User: The target is an HTH hxlR-type domain-containing protein.

Target sequence: MDHQRGFQQGEHQGECKAELALKVIQGRWSVLILRELVDGIQRFSDLQRALEGVSQKVLTAQLRDLEADGVVHRTIHPEVPPRVDYALTDLGIELLPVLDGLHAWGERQADFNAASR

Starting minibinder: MSKKERFKAAREEYKDFKVEIANIFANEAKDRKDAIRRKLGNSKAAQKKFEKVDKEVAKMHKASVKKYLKIYKEKMKAIANSQ

Backbone model:
Amino acid sequence: MDHQRGFQQGEHQGECKAELALKVIQGRWSVLILRELVDGIQRFSDLQRALEGVSQKVLTAQLRDLEADGVVHRTIHPEVPPRVDYALTDLGIELLPVLDGLHAWGERQADFNAASR
Amino acid sequence: MSKKERFKAAREEYKDFKVEIANIFANEAKDRKDAIRRKLGNSKAAQKKFEKVDKEVAKMHKASVKKYLKIYKEKMKAIANSQ
């Protein structure tokens, strides 16, 4: 029932899958968080320390967005005092080569901009 | 470990703990607001409820800090009274 009638007319009626990926990484700290988690599980306080300048409030919100996007997993350890750990999901790990591609493209864009001055 | 080193370690542990519980209560507030938003969107009624959530969670956060500050002070005393 929900087929794309615009195929024959060249119209696009659904959300582009690239746009879904871009929404995941559009936050100011999103890419930095994902890269910090490459080396394994990180405690919340360790993440905040590594991401100089991020407030606790902003880091909490960014991590919740990444969790909702399915690329980060949060674990609460009920010890005393409690500890909150974060890790990349399998989907989050799959995003890393995409980020590498974007970085490489950005370097070429920066070279173009410097040459155009 | 020296007495000086034990004081330093305890102080850093408490510092990390404060950040950890702030994260926990921030998540609690967001969970409650998300539930309200699913029912009421971003209406004026929802905004009033968001403010109430913030007040309630801040009270819980303050109580938690007070509880663990007591534990921290007892730890500092124990270090001070040790060999």

Expert: All structures and binding effects discussed here are computed predictions, not measurements.

User: The first candidate carries F17S in the binder's first helix, where Phe17 rests against target Pro81. Does it bind more tightly than the starting design, our initial reference?

Expert: Yes, it is predicted to bind more tightly, and it becomes the reference. Ser17 still touches Pro81, and binder Ile21 now meets target Pro82, although binder Asp16 sits near the like-charged target Asp46. A smaller side chain may let the helix settle against this proline-rich loop.

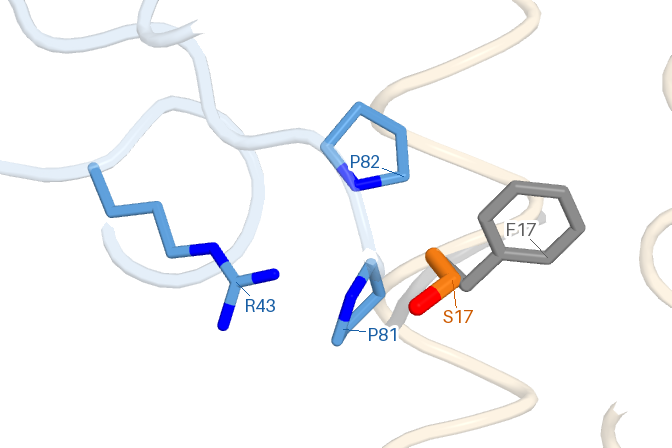
F17S with target Arg43, Pro81 and Pro82; close-ups show the old side chain in gray, the new one in orange and target residues in blue. These views use one predicted model apiece and draw its polar contacts as dashes; some don't hold up in repeat predictions, and the text doesn't count them.

User: Consider D16T. Binder Asp16 touches target Ser45, lies near Asp46 and forms a salt bridge with Arg49. Does the mutation raise, lower or preserve binding?

Expert: It lowers predicted binding sharply, and no reliable bound arrangement emerges. Neutral threonine cannot form the salt bridge, which probably matters more than relieving any repulsion from Asp46. The reference keeps Asp16.

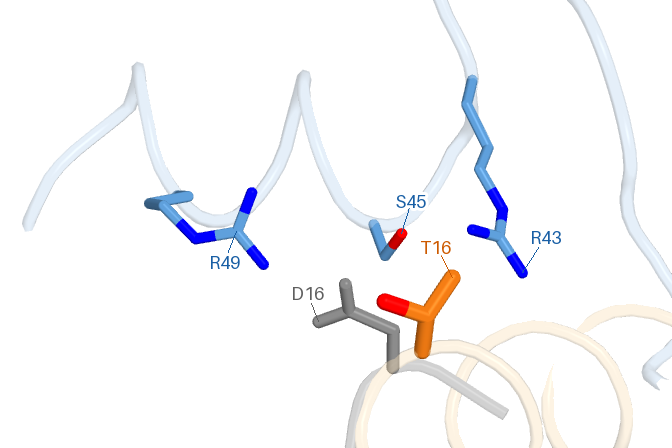
D16T overlaid on the reference pose, with target Arg43, Ser45 and Arg49.

User: How do A26G and Y68E together affect recognition? Binder Ala26 grazes target Gln56 and Thr60, while Tyr68, on the binder's second helix, lies against target Val80 and Pro81.

Expert: Recognition is expected to suffer greatly, with the binder's placement left uncertain, so neither is kept. Glycine may destabilize the helix, and glutamate brings a charge to a nonpolar patch, but their effects cannot be separated.

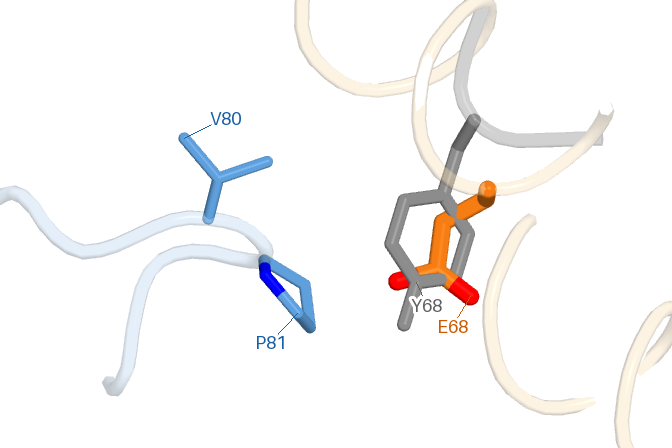
Y68E with target Val80 and Pro81.

User: Does E20H with N27Y leave binding intact? Binder Glu20 forms a salt bridge with target Arg43, touches Phe44 and Arg83, and hydrogen-bonds to the Ser45 side chain and the backbone of Ser45 and Val84. Binder Asn27 hydrogen-bonds to target Arg64 and touches Arg74.

Expert: No, modelled binding is severely impaired, and the reference stands. There is no trustworthy complex to inspect, but either ring could disrupt a closely fitted polar network.

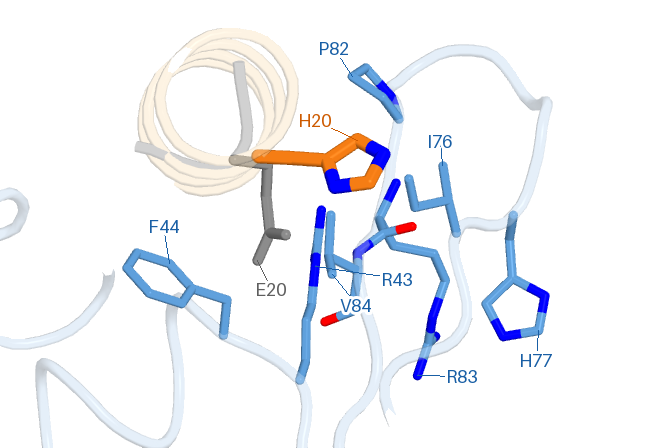
E20H overlaid on the reference pose, with target Arg43, Phe44, Arg83 and Val84 among the residues drawn.

User: Another candidate pairs E20Q, at that same glutamate, with I21F, where binder Ile21 touches target Pro82. Does it bind more tightly than the reference?

Expert: No, far less tightly in the prediction, which cannot place it with confidence. Glutamine can still hydrogen-bond but lacks the charge that complements target Arg43. Phenylalanine might also crowd the loop, so the cause is ambiguous. Both mutations are dropped.

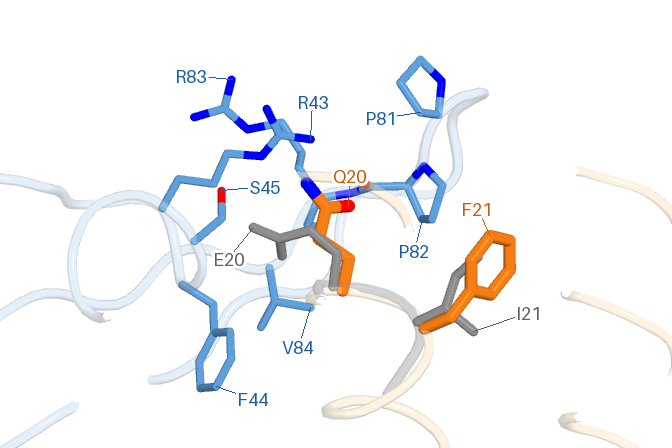
E20Q and I21F overlaid on the reference pose, with target residues including Arg43, Ser45, Pro81 and Pro82.

User: Take Y68M alone, replacing the binder tyrosine beside target Val80 and Pro81. Does binding rise, fall or hold?

Expert: Predicted binding falls, so Tyr68 stays. Met68 touches target Pro81 and Pro82 but no longer Val80. A flexible chain may cover this loop less effectively than a flat aromatic ring.

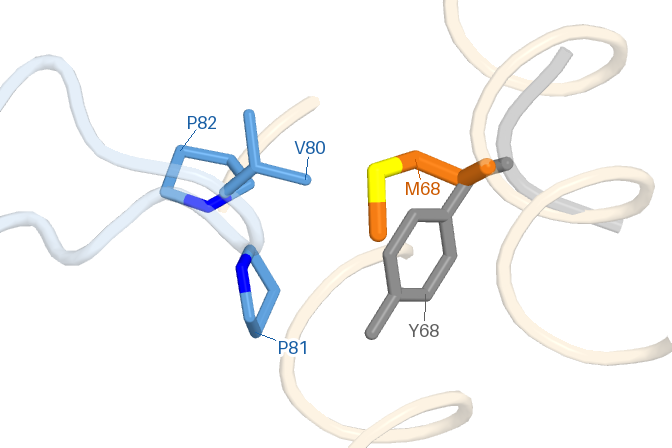
Y68M with target Val80, Pro81 and Pro82.

User: Binder Ile24 sits against target Pro82 and Val84. What does I24Y do to recognition?

Expert: Recognition is predicted to improve, and I24Y joins F17S in the reference. Tyr24 keeps those contacts and reaches target Ile76, suggesting that the larger ring fills this hydrophobic patch better. Elsewhere, binder Glu20 settles against target Ser45, and binder Asp31 gains a salt bridge to target Arg74. Binder Asn27 adds a hydrogen bond to target Tyr86 while losing its packing against Arg64.

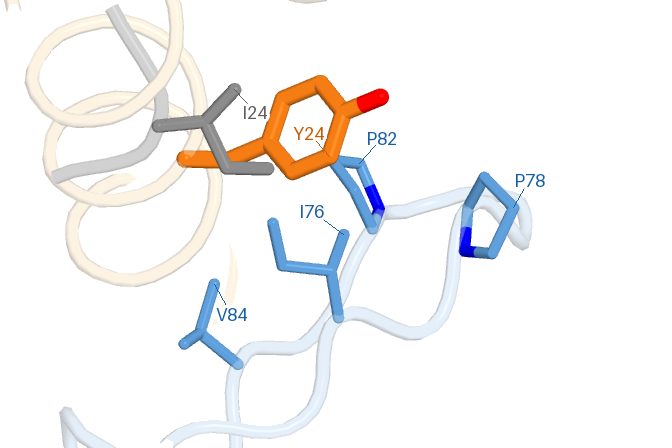
I24Y with target Ile76, Pro78, Pro82 and Val84.

User: Does Y24L with K67L leave binding intact? Binder Tyr24 covers target Ile76, Pro82 and Val84, whereas binder Lys67 only brushes target Val80.

Expert: No, computed binding is much weaker, with no dependable pose, and the reference is unchanged. Leucine may be too small to span the patch that tyrosine covers, though K67L could contribute too.

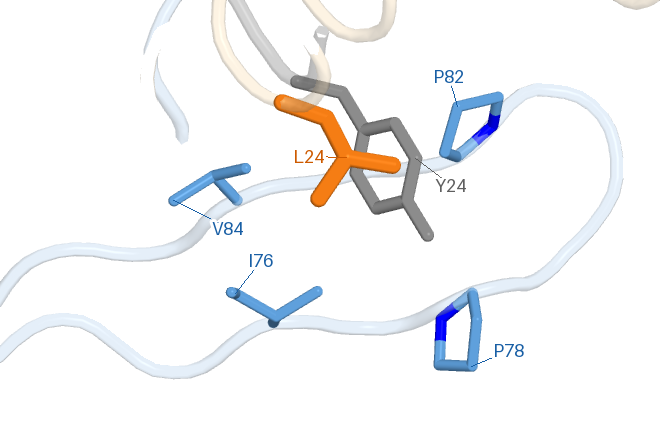
Y24L overlaid on the reference pose, with target Ile76, Pro78, Pro82 and Val84.

User: In the reference, binder Asp16 now forms salt bridges with target Arg43 and Arg49, and binder Ala26 still skims target Gln56 and Thr60. Does a candidate with D16S and A26V bind more tightly?

Expert: No, it is expected to bind far less tightly and is set aside. Its position on the target is unresolved. Serine gives up the attraction to the arginines, a plausible cause, while valine is bulkier than alanine and less suited to a helix.

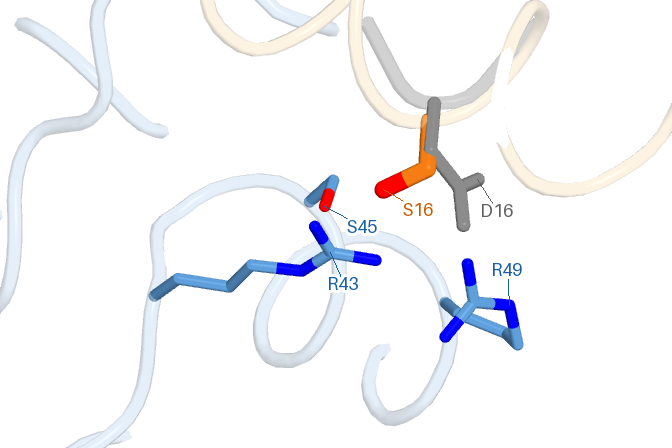
D16S overlaid on the reference pose, with target Arg43, Ser45 and Arg49.

User: Consider N27D with Y68L. Binder Asn27 hydrogen-bonds to target Arg64 and Tyr86 and touches Arg74; binder Tyr68 leans on target Pro81. Is binding raised, lowered or preserved?

Expert: Greatly lowered, according to the prediction, so neither carries forward. No convincing complex is available to explain why. Aspartate might seem suited to nearby arginines, but it lacks asparagine's hydrogen-bond donor, and losing the ring at position 68 could also be responsible.

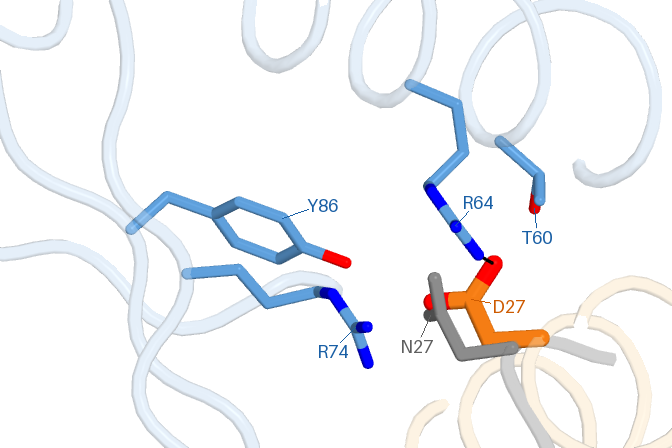
N27D with target Thr60, Arg64, Arg74 and Tyr86.

User: I wonder how N23F affects recognition. Binder Asn23 touches target Phe44 and hydrogen-bonds to Thr60 and Tyr86.

Expert: Modelled recognition suffers badly, and the binder cannot be reliably positioned. Phenylalanine cannot make those hydrogen bonds and is probably too large for the space. Asn23 remains.

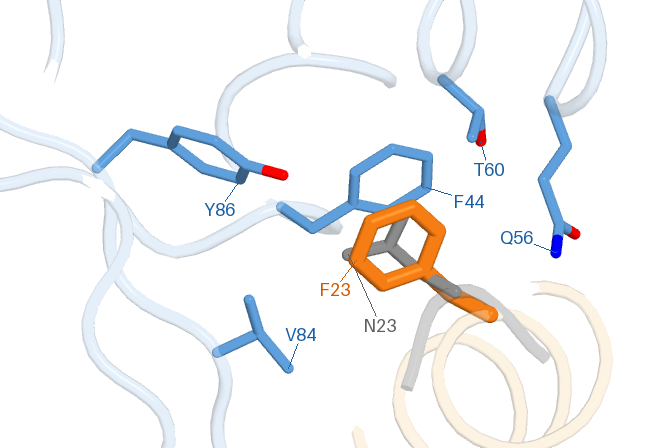
N23F with target Phe44, Gln56, Thr60, Val84 and Tyr86.

User: Does binding survive D16L with K67F? These replace the binder aspartate paired with target Arg43 and Arg49, and the binder lysine at the edge of target Val80.

Expert: It is predicted to be heavily impaired, without a clear binding mode, so the reference holds. K67F is not isolated here, but every candidate that removes Asp16 fares far worse, which suggests that its charge matters.

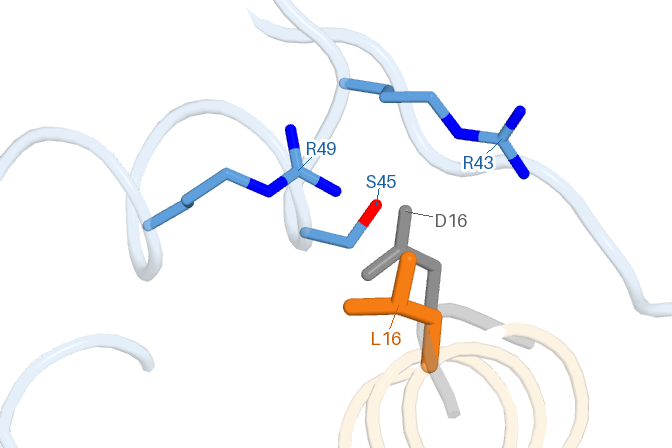
D16L with target Arg43, Ser45 and Arg49.

User: Binder Ala22 contacts target Gln56, and binder Lys30 lies against target Arg64. Does the A22S and K30E candidate bind more tightly than the reference?

Expert: Yes, predicted binding is tighter, and both mutations enter the reference. Ser22 hydrogen-bonds to Gln56, which binder Val19 now touches too. Glu30 stays against Arg64 with no salt bridge modelled, though replacing a positive charge with a negative one there is probably favorable. Either mutation could account for the gain.

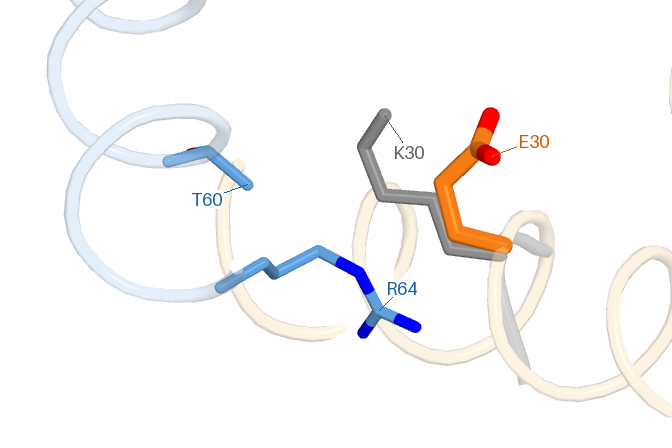
K30E with target Thr60 and Arg64.

User: Consider N23V, at the binder asparagine that touches target Phe44 and hydrogen-bonds to Thr60 and Tyr86. Does it raise, lower or preserve binding?

Expert: It lowers computed binding and is not kept. Val23 contacts target Phe44, Gln56 and Val84, but the hydrogen bonds are gone. Binder Asn27 also loses its bond to Tyr86, and binder Val19 and Glu20 lose some packing. A new salt bridge from binder Glu13 to target Arg43 apparently cannot compensate. With both valine and phenylalanine faring worse, this site seems to need polarity.

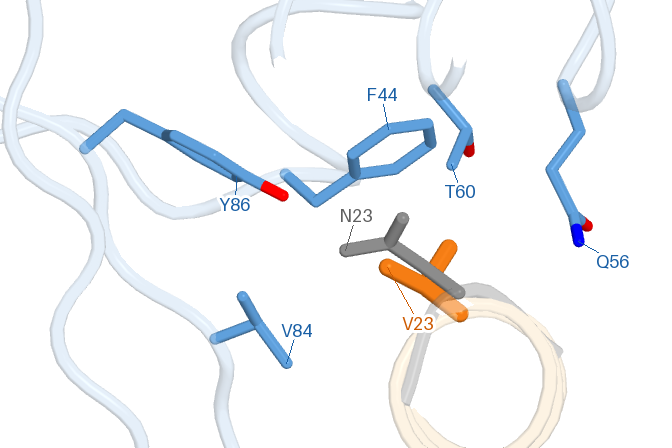
N23V with target Phe44, Gln56, Thr60, Val84 and Tyr86.

User: Binder Asp31 forms salt bridges with target Arg64 and Arg74. What is the effect of D31Y on recognition?

Expert: Recognition is predicted to suffer greatly, so Asp31 stays. Tyr31 makes only glancing contact with Arg64, and binder Glu20 loses its hydrogen bond to the target's Val84 backbone. The likely problem is that a neutral ring cannot replace an acid between arginines.

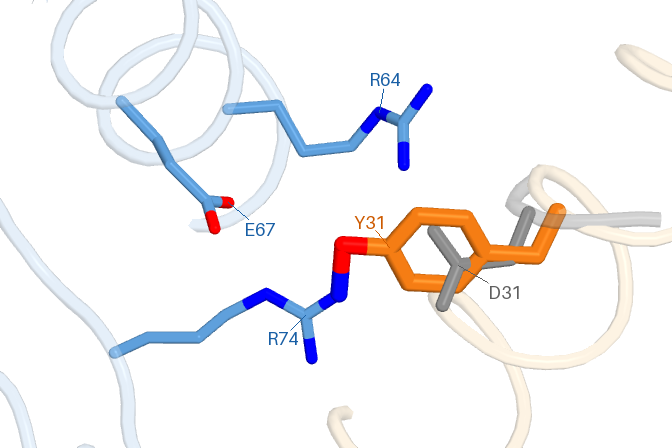
D31Y with target Arg64, Glu67 and Arg74.

User: Does E20D with S22A leave binding intact? Binder Glu20 pairs with target Arg43 and hydrogen-bonds to Ser45 and the backbone of Phe44, Ser45 and Val84. Binder Ser22 hydrogen-bonds to target Gln56.

Expert: Yes, and predicted binding improves, making this the reference. Asp20 keeps the salt bridge and the Ser45 hydrogen bonds and touches target Arg83, but gives up the Phe44 and Val84 backbone bonds. Ala22 again rests on Gln56, which binder Val19 no longer reaches. Binder Glu13 pairs with Arg43, and binder Tyr24 extends to target Pro78. The shorter acid may seat the helix better, though this comparison does not isolate either mutation.

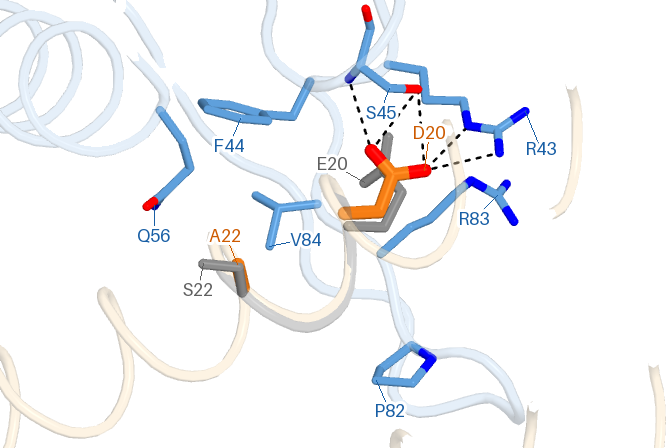
E20D and S22A with target residues including Arg43, Ser45, Gln56 and Arg83.

User: Which candidate ranks best overall?

Expert: The current reference, carrying F17S, E20D, I24Y and K30E. It is predicted to bind far better than the starting design, and its interface is modelled with confidence.

Its sequence: MSKKERFKAAREEYKDSKVDIANYFANEAEDRKDAIRRKLGNSKAAQKKFEKVDKEVAKMHKASVKKYLKIYKEKMKAIANSQ

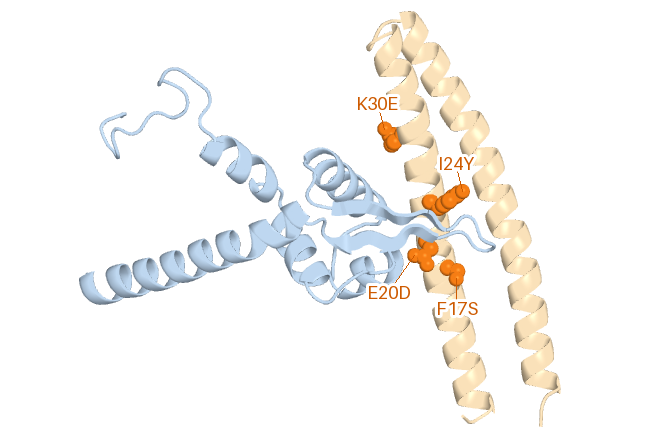
The whole final complex, with the target in pale blue, the binder in pale orange and side chains that differ from the start as orange spheres.

User: What does this target want from a binder?

Expert: The predictions favor a first helix that presents acids to the target's arginines. Binder Asp16 meets Arg49, Glu13 and Asp20 meet Arg43, Asp31 meets Arg64 and Arg74, and Asp34 also pairs with Arg64, with Glu30 alongside. Between these clusters, binder Asn23 and Asn27 supply compact amides that hydrogen-bond to target Thr60, Arg64 and Tyr86.

For the target's nonpolar loop and flanking strands, from Ile76 to Val84, they favor tyrosines at binder positions 24 and 68, supported by Ile21, and a small residue at 17.

They argue against removing the charge at binder positions 16 or 31, putting a hydrophobic side chain at 23, or trading Tyr68 for methionine. Losing the acid at 20 or altering 26, 27 or 67 also looks risky, although that evidence comes only from paired mutations.